A helix and a strand presented an awkward chemical problem on this archaeal AsnC family transcriptional regulator: small and nonpolar side chains lay among charged ones, so a nanobody had to cover the former while accommodating the latter. All structures and outcomes here came from computational prediction, with no experimental check.

The target sequence was MDDIDKKIVFLLIKNARLSLQDIADKIGVSKATVGNRLKNLEKNAIIDYKARVDFNLFSMDDVIVGLDIMPEKYIDAIEKISRLEFVIELYLTSGDHVAIARIISDKNEVQDKIAMIGRIDGVRKIYPAFVQKIVK

The starting nanobody was EVQLQESGGGLVQAGGSLRLSCAASGRISSIYFMGWFRQAPGKEREFVAEISWRTGTTYYADSVKGRFTISRDNAKNTVYLQMNSLKPEDTAVYYCAAFVSNKAYEYYWGQGTQVTVSS

Structure prediction before any mutation:
Amino acid sequence: MDDIDKKIVFLLIKNARLSLQDIADKIGVSKATVGNRLKNLEKNAIIDYKARVDFNLFSMDDVIVGLDIMPEKYIDAIEKISRLEFVIELYLTSGDHVAIARIISDKNEVQDKIAMIGRIDGVRKIYPAFVQKIVK
Amino acid sequence: EVQLQESGGGLVQAGGSLRLSCAASGRISSIYFMGWFRQAPGKEREFVAEISWRTGTTYYADSVKGRFTISRDNAKNTVYLQMNSLKPEDTAVYYCAAFVSNKAYEYYWGQGTQVTVSS
């Protein structure tokens, strides 16, 4: 990964709908160079492309949860959590939490969704942070 | 804190019935769900049934749907699990559980009551 690859990635994290030509113009290389670099980046470094959505406009809750999971159950619990459709992001982390998830729910179903995670063997505590507004 | 006390376990013949009870005390205003899990020897603890404290909505594991019924008595802060058409594979320690919101969401657990279903 070099400076050209890094420039492409940082353009795409701001606007993933940029064309190859748009990227080429912004970083000062050929469209062919961008196309070749992007092909390799999508194979090796870019995990996926996702929309960022203001879920308040859809009357939904956007909740970031910290997870406390028993060490001996950790791998199995993470796999089970990852299969829940309403879990749209899941990270294995160090620090105060051993995993962090982002969940999307209709407002009247949030406690049900949190309880579904809590029923997984090994999950001990769930620390929700409700997204009130996306600032950046 | 929430304290949970189970009762009603025992030995029963296959096809029989039992009724489990669980009384909650302490900080009961923080309970969101109450219900039952079970654990058989050598197996992971599994969800059985829960009832929402706010709405009364009930939830069941597929393995017990149509046979088990969860209910609550608001005046006694008690949940009941009516277990009908019992099978040997229902043999387990049954734990009352309360899903509680304090600083975090977590389960509080009872001591467990043994249910044994003989063939």

Residues are numbered sequentially along each chain, not by an antibody scheme. Initially, the binder's CDR1 and CDR2 met the target helix running from Gln111 to Arg119, framework residues lay against its Arg119, and CDR3 reached from that helix to the strand carrying Lys125 to Pro128. Each variant was built on the best design so far, the template, and compared with it.

The first variant, E106K, reversed the charge of a CDR3 glutamate resting against the target's Lys125. It was predicted to be strongly deleterious. The model could not place the binder reliably, perhaps because the new lysine repelled Lys125 and the neighbouring Arg124.

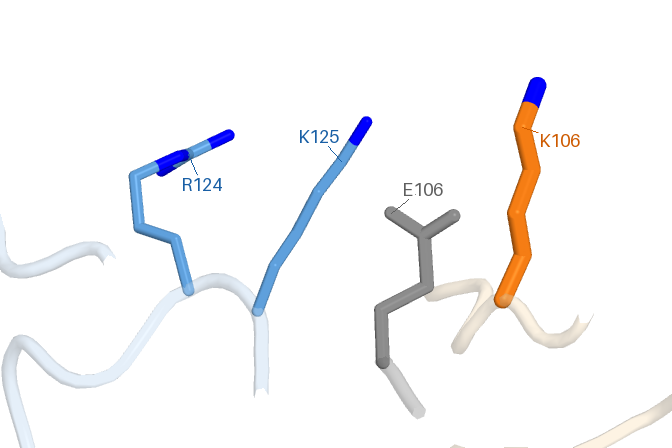
E106K overlaid on the template's pose near Arg124 and Lys125, with the old side chain gray, the new one orange and target residues blue. The close-ups each come from a single predicted structure, whose polar contacts are dashed; the text goes by what most predictions agree on, which may be fewer bonds.

S52N changed a CDR2 serine that had no persistent contact with the target. The variant was a better predicted binder and became the template. Asn52 only grazed the target's Asp112, although its longer reach may have offered that carboxylate a polar partner.

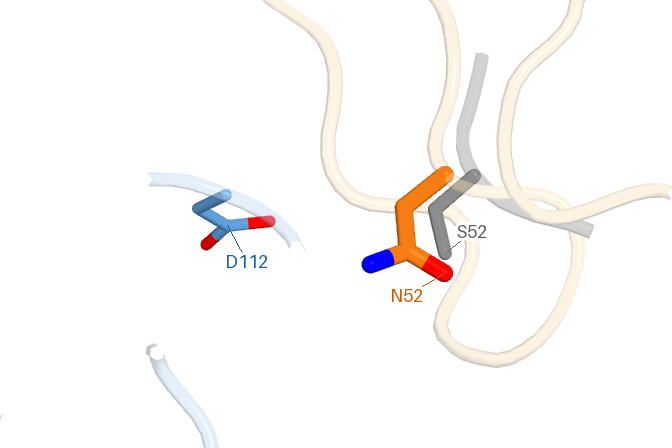
S52N beside the target's Asp112.

In CDR2, E50R replaced the glutamate that formed a salt bridge with the target's Arg119. This variant was far less likely to bind, by the model. No dependable complex emerged, presumably because an attractive pair had become two opposed arginines.

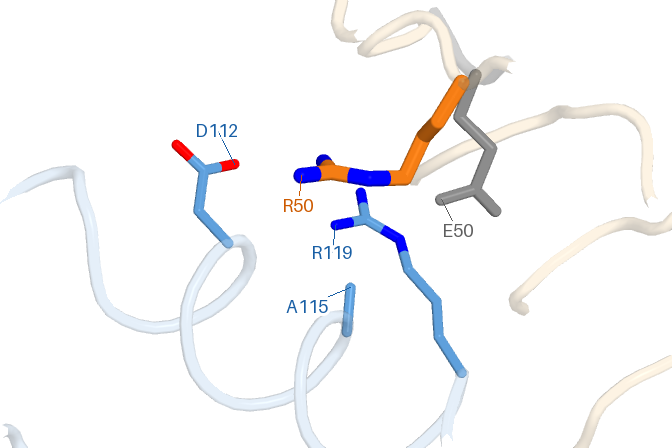
E50R on the template's pose, with the target's Asp112, Ala115 and Arg119.

A104G removed the CDR3 methyl group that lay against the target's Lys125 and Tyr127. It underperformed in silico. Gly104 merely brushed the strand, while the binder's Asn102, Lys103 and Glu106 gained polar contacts with Lys125. These apparently did not repay the lost packing and added loop flexibility.

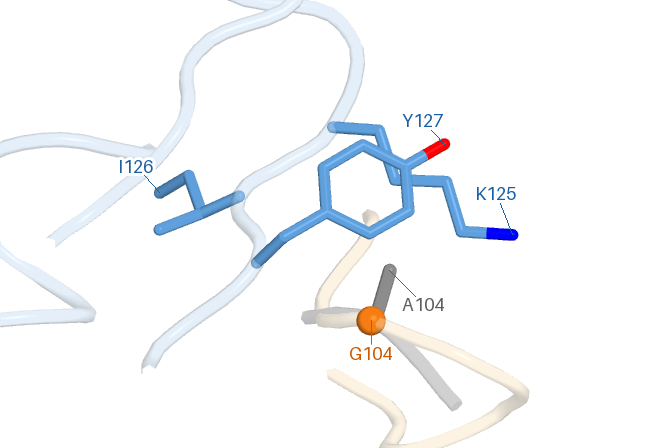
A104G with the target's Lys125, Ile126 and Tyr127.

Y59N and Y105S came together. CDR2's Tyr59 had hydrogen-bonded to the target's Asp112; CDR3's Tyr105 had contacted its Gln111, Ile114 and Pro128, hydrogen-bonding to Gln111 and, backbone to backbone, to Ile126. The pair was predicted to be severely deleterious, leaving the docking uncertain. Shortening either tyrosine could have been responsible.

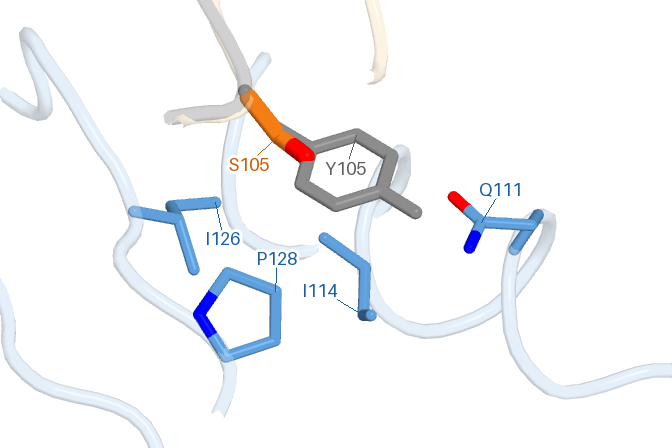
Y105S with the target's Gln111, Ile114, Ile126 and Pro128.

Y107R altered a CDR3 ring lying over the target's Gly118 and Arg119. The result was a poorer predicted binder. Arg107 hydrogen-bonded to the Gly118 backbone but put positive charge against Arg119, and it probably covered the flat glycine surface less well than a ring.

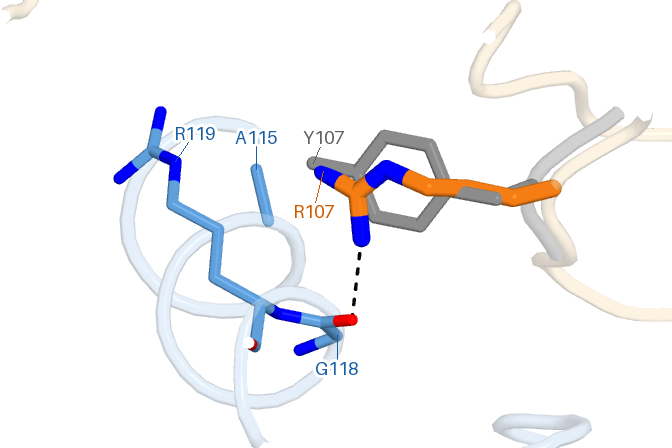
Y107R with the target's Ala115, Gly118 and Arg119.

In CDR1, Y32K exchanged a tyrosine that leaned on the target's Gln111. It outperformed in silico and was carried forward. Lys32 kept that contact. Elsewhere, the binder's Tyr59 and Phe99 gained contacts with the target's Arg119 and Gly118 respectively, while Tyr107 left Arg119 and the binder's Glu44 lost its salt bridge to Lys80. These mixed shifts did not clearly explain the gain.

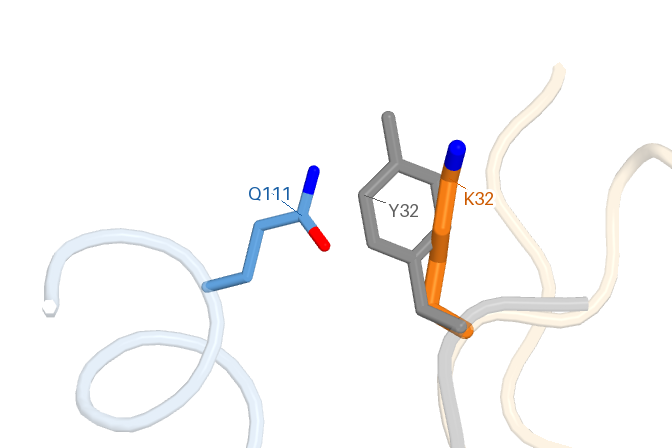
Y32K against the target's Gln111.

K32R then swapped that lysine, still against the target's Gln111, for arginine. The mutation was predicted to be neutral, so lysine stayed. Arg32 made the same contact, suggesting that either long basic side chain served.

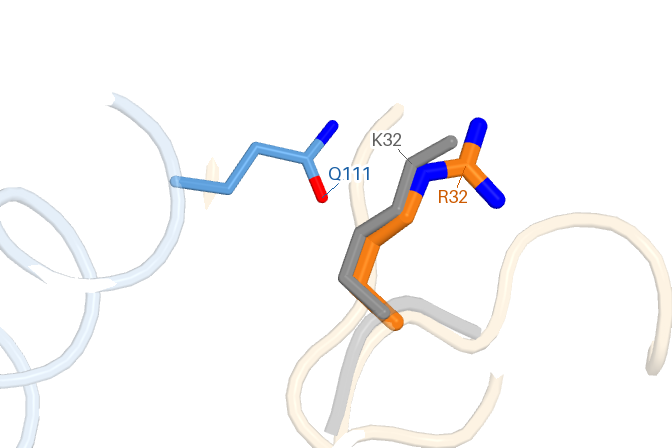
K32R against the target's Gln111.

F33T shrank a CDR1 ring spanning the target's Gln111, Asp112 and Ala115. The variant was less likely to bind, by the model. Thr33 only skimmed Asp112 and Ala115, and the binder's Phe99 lost contact with Gly118. Despite new contacts from other binder residues, a small polar side chain seemed to cover this helix poorly.

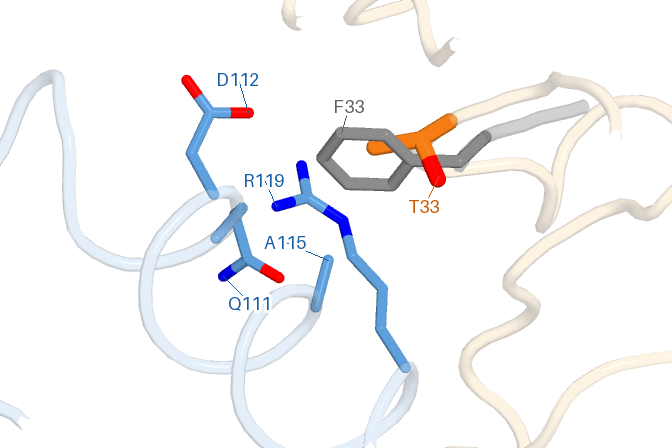
F33T with the target's Gln111, Asp112, Ala115 and Arg119.

N52W replaced the CDR2 asparagine, which by then hydrogen-bonded to the target's Asp112. It underperformed badly in silico, with no trustworthy binding geometry. The indole probably crowded a space that had accommodated serine and asparagine.

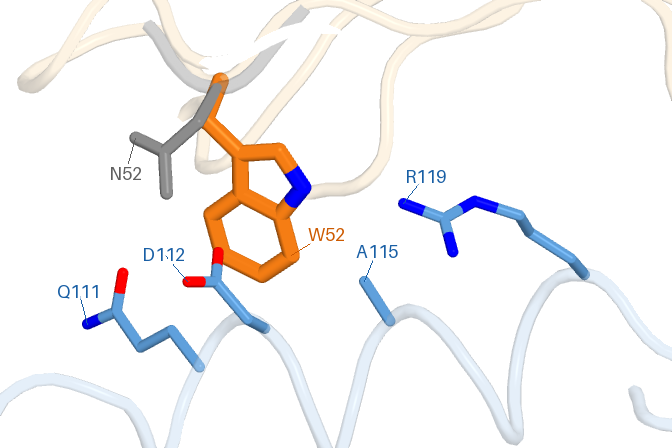
N52W on the template's pose, with the target's Gln111, Asp112, Ala115 and Arg119.

F99M and Y107Q changed two CDR3 rings at once: Phe99 had covered the target's Ile114, Ala115 and Gly118, and Tyr107 also lay on Gly118. This was a much poorer predicted binder, and its position on the target was unresolved. Flexible chains likely covered the helix poorly, though neither mutation could be singled out.

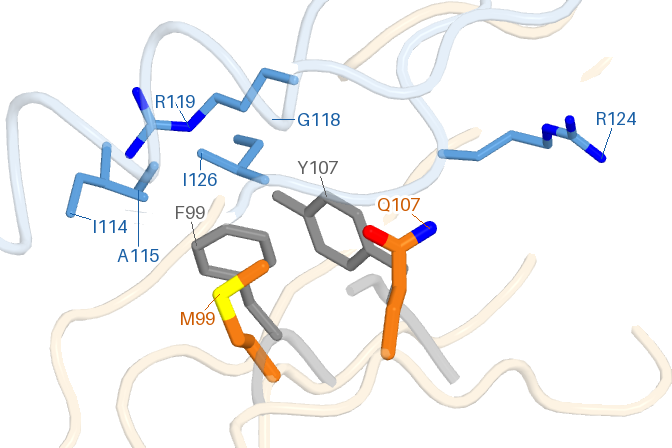
F99M and Y107Q on the template's pose, with the target's Ile114, Ala115, Gly118, Arg119, Arg124 and Ile126.

F99L changed only the phenylalanine over the target's Ile114, Ala115 and Gly118. It was predicted to be deleterious. Leu99 reached Ala115 alone, and a hydrogen bond from the binder's Tyr105 to Gln111 did not compensate. Hydrophobicity without the ring's breadth seemed insufficient.

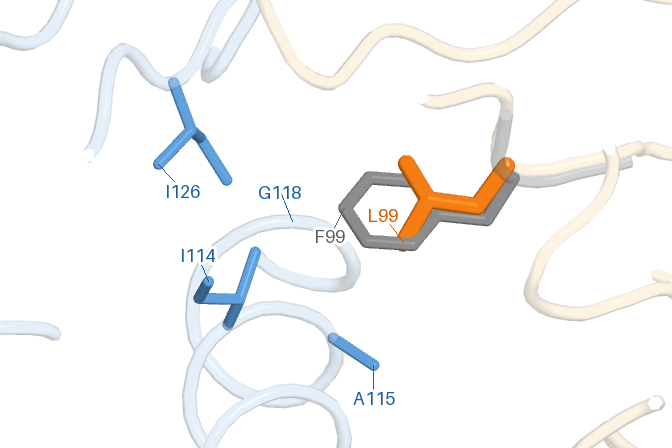
F99L with the target's Ile114, Ala115, Gly118 and Ile126.

A104V enlarged the alanine against the target's Lys125 and Tyr127. The variant performed comparably in silico and was not kept. Val104 held both contacts, so the position apparently had room to spare. Renewed bonds from the binder's Glu44 and Tyr105, to Lys80 and Gln111 respectively, brought no net benefit.

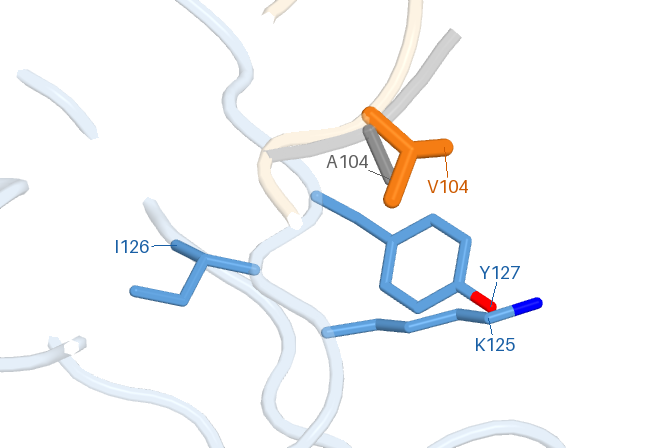
A104V with the target's Lys125, Ile126 and Tyr127.

Y105D put aspartate in place of the tyrosine that touched the target's Ile114 and Pro128 and paired through its backbone with Ile126. By the model, it was much less likely to bind, and no convincing complex formed. Aspartate could in principle keep the backbone bond, so the likelier trouble was losing the ring and placing charge on a nonpolar patch.

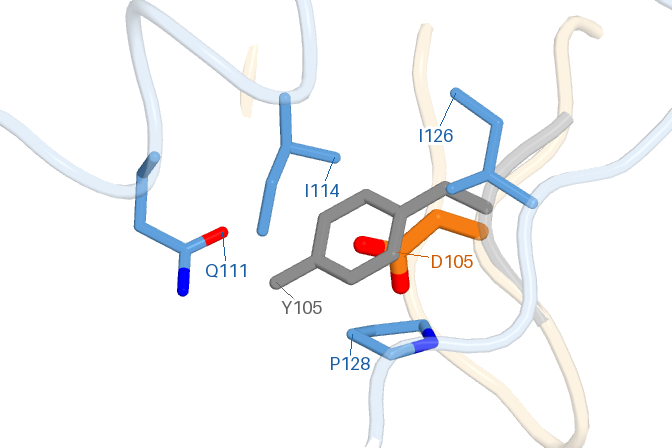
Y105D with the target's Gln111, Ile114, Ile126 and Pro128.

T57R and A104Y combined mutations at a CDR2 threonine with no lasting target contact and at the alanine against the target's Lys125 and Tyr127. Together they were predicted to be beneficial, and both entered the template. Arg57 formed a salt bridge with the target's Asp112, which Tyr59 now also pressed against, while Tyr104 lay along Lys125 and Tyr127. Charge pairing, broader packing or both could have helped.

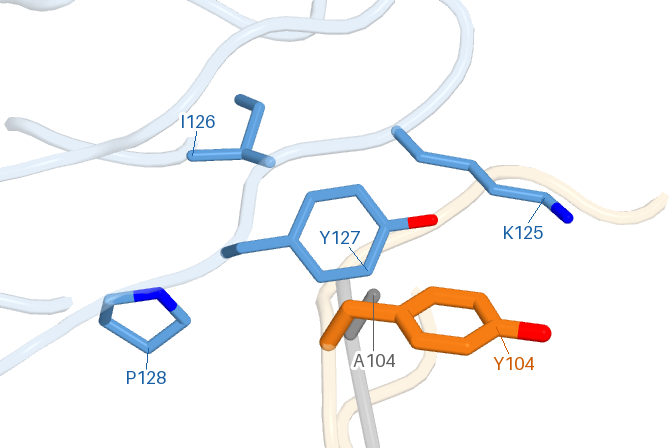
A104Y with the target's Lys125, Ile126, Tyr127 and Pro128.

K32R was tried on this new template, where Lys32 still met the target's Gln111. It was neither a better nor a poorer predicted binder, and lysine remained. Arginine preserved the contact, its guanidinium apparently adding nothing.

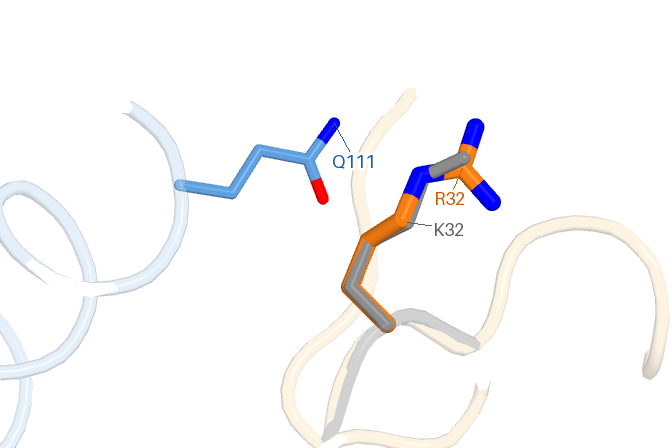
K32R beside the target's Gln111.

S101Y placed a ring at a CDR3 serine that had no stable contact with the target. The variant outperformed in silico and became the template. Tyr101 rested against the target's Pro128, probably benefiting from the favorable way aromatic faces stack on proline.

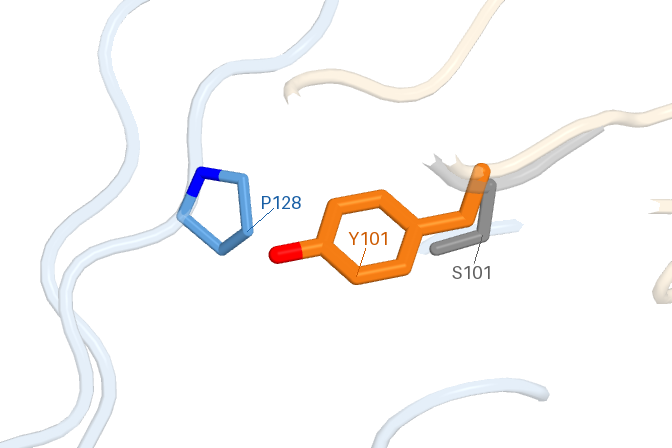
S101Y against the target's Pro128.

F33I substituted a branched aliphatic chain for the ring across the target's Gln111, Asp112 and Ala115. It was predicted to be neutral, and phenylalanine was retained. Ile33 touched those residues only lightly, while neighbouring contacts were both gained and lost. Given the threonine result, nonpolar bulk seemed to matter more here than aromaticity.

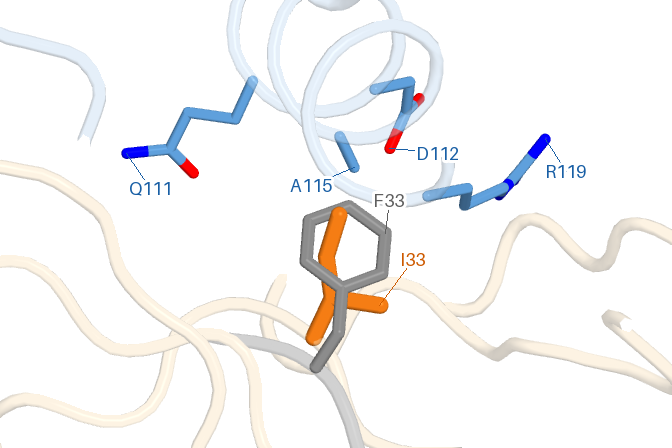
F33I with the target's Gln111, Asp112, Ala115 and Arg119.

The best design carried Y32K, S52N, T57R, S101Y and A104Y. It was a far better predicted binder than the starting nanobody, with a confidently modelled interface.

Its sequence was EVQLQESGGGLVQAGGSLRLSCAASGRISSIKFMGWFRQAPGKEREFVAEINWRTGRTYYADSVKGRFTISRDNAKNTVYLQMNSLKPEDTAVYYCAAFVYNKYYEYYWGQGTQVTVSS

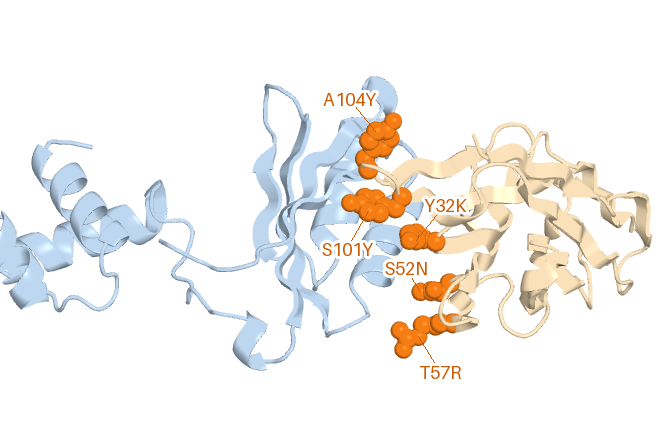
The final complex, with the target pale blue, the binder pale orange and side chains that differ from the start as orange spheres.

Overall, the predictions favored aromatic cover over the target's uncharged surfaces: the binder's Phe99 across Ile114, Ala115 and Gly118, Tyr107 on Gly118, Tyr101 on Pro128, and Tyr105 against Ile114 and Pro128, with its backbone bonded to Ile126. Binder position 33 took phenylalanine or isoleucine, and position 32 preferred lysine or arginine to tyrosine. Position 104 accepted alanine, valine or tyrosine, the last tested only alongside Arg57.

The target's charges were best met by complementary partners: the binder's Glu50 for Arg119, and Asn52, Arg57 and Tyr59 around Asp112, although only Asn52 of that trio was tested alone. The predictions disfavored positive charge at binder positions 50, 106 and 107, near the target's basic residues, along with tryptophan at 52, aspartate at 105, and the reduced cover of threonine at 33, leucine at 99 or glycine at 104.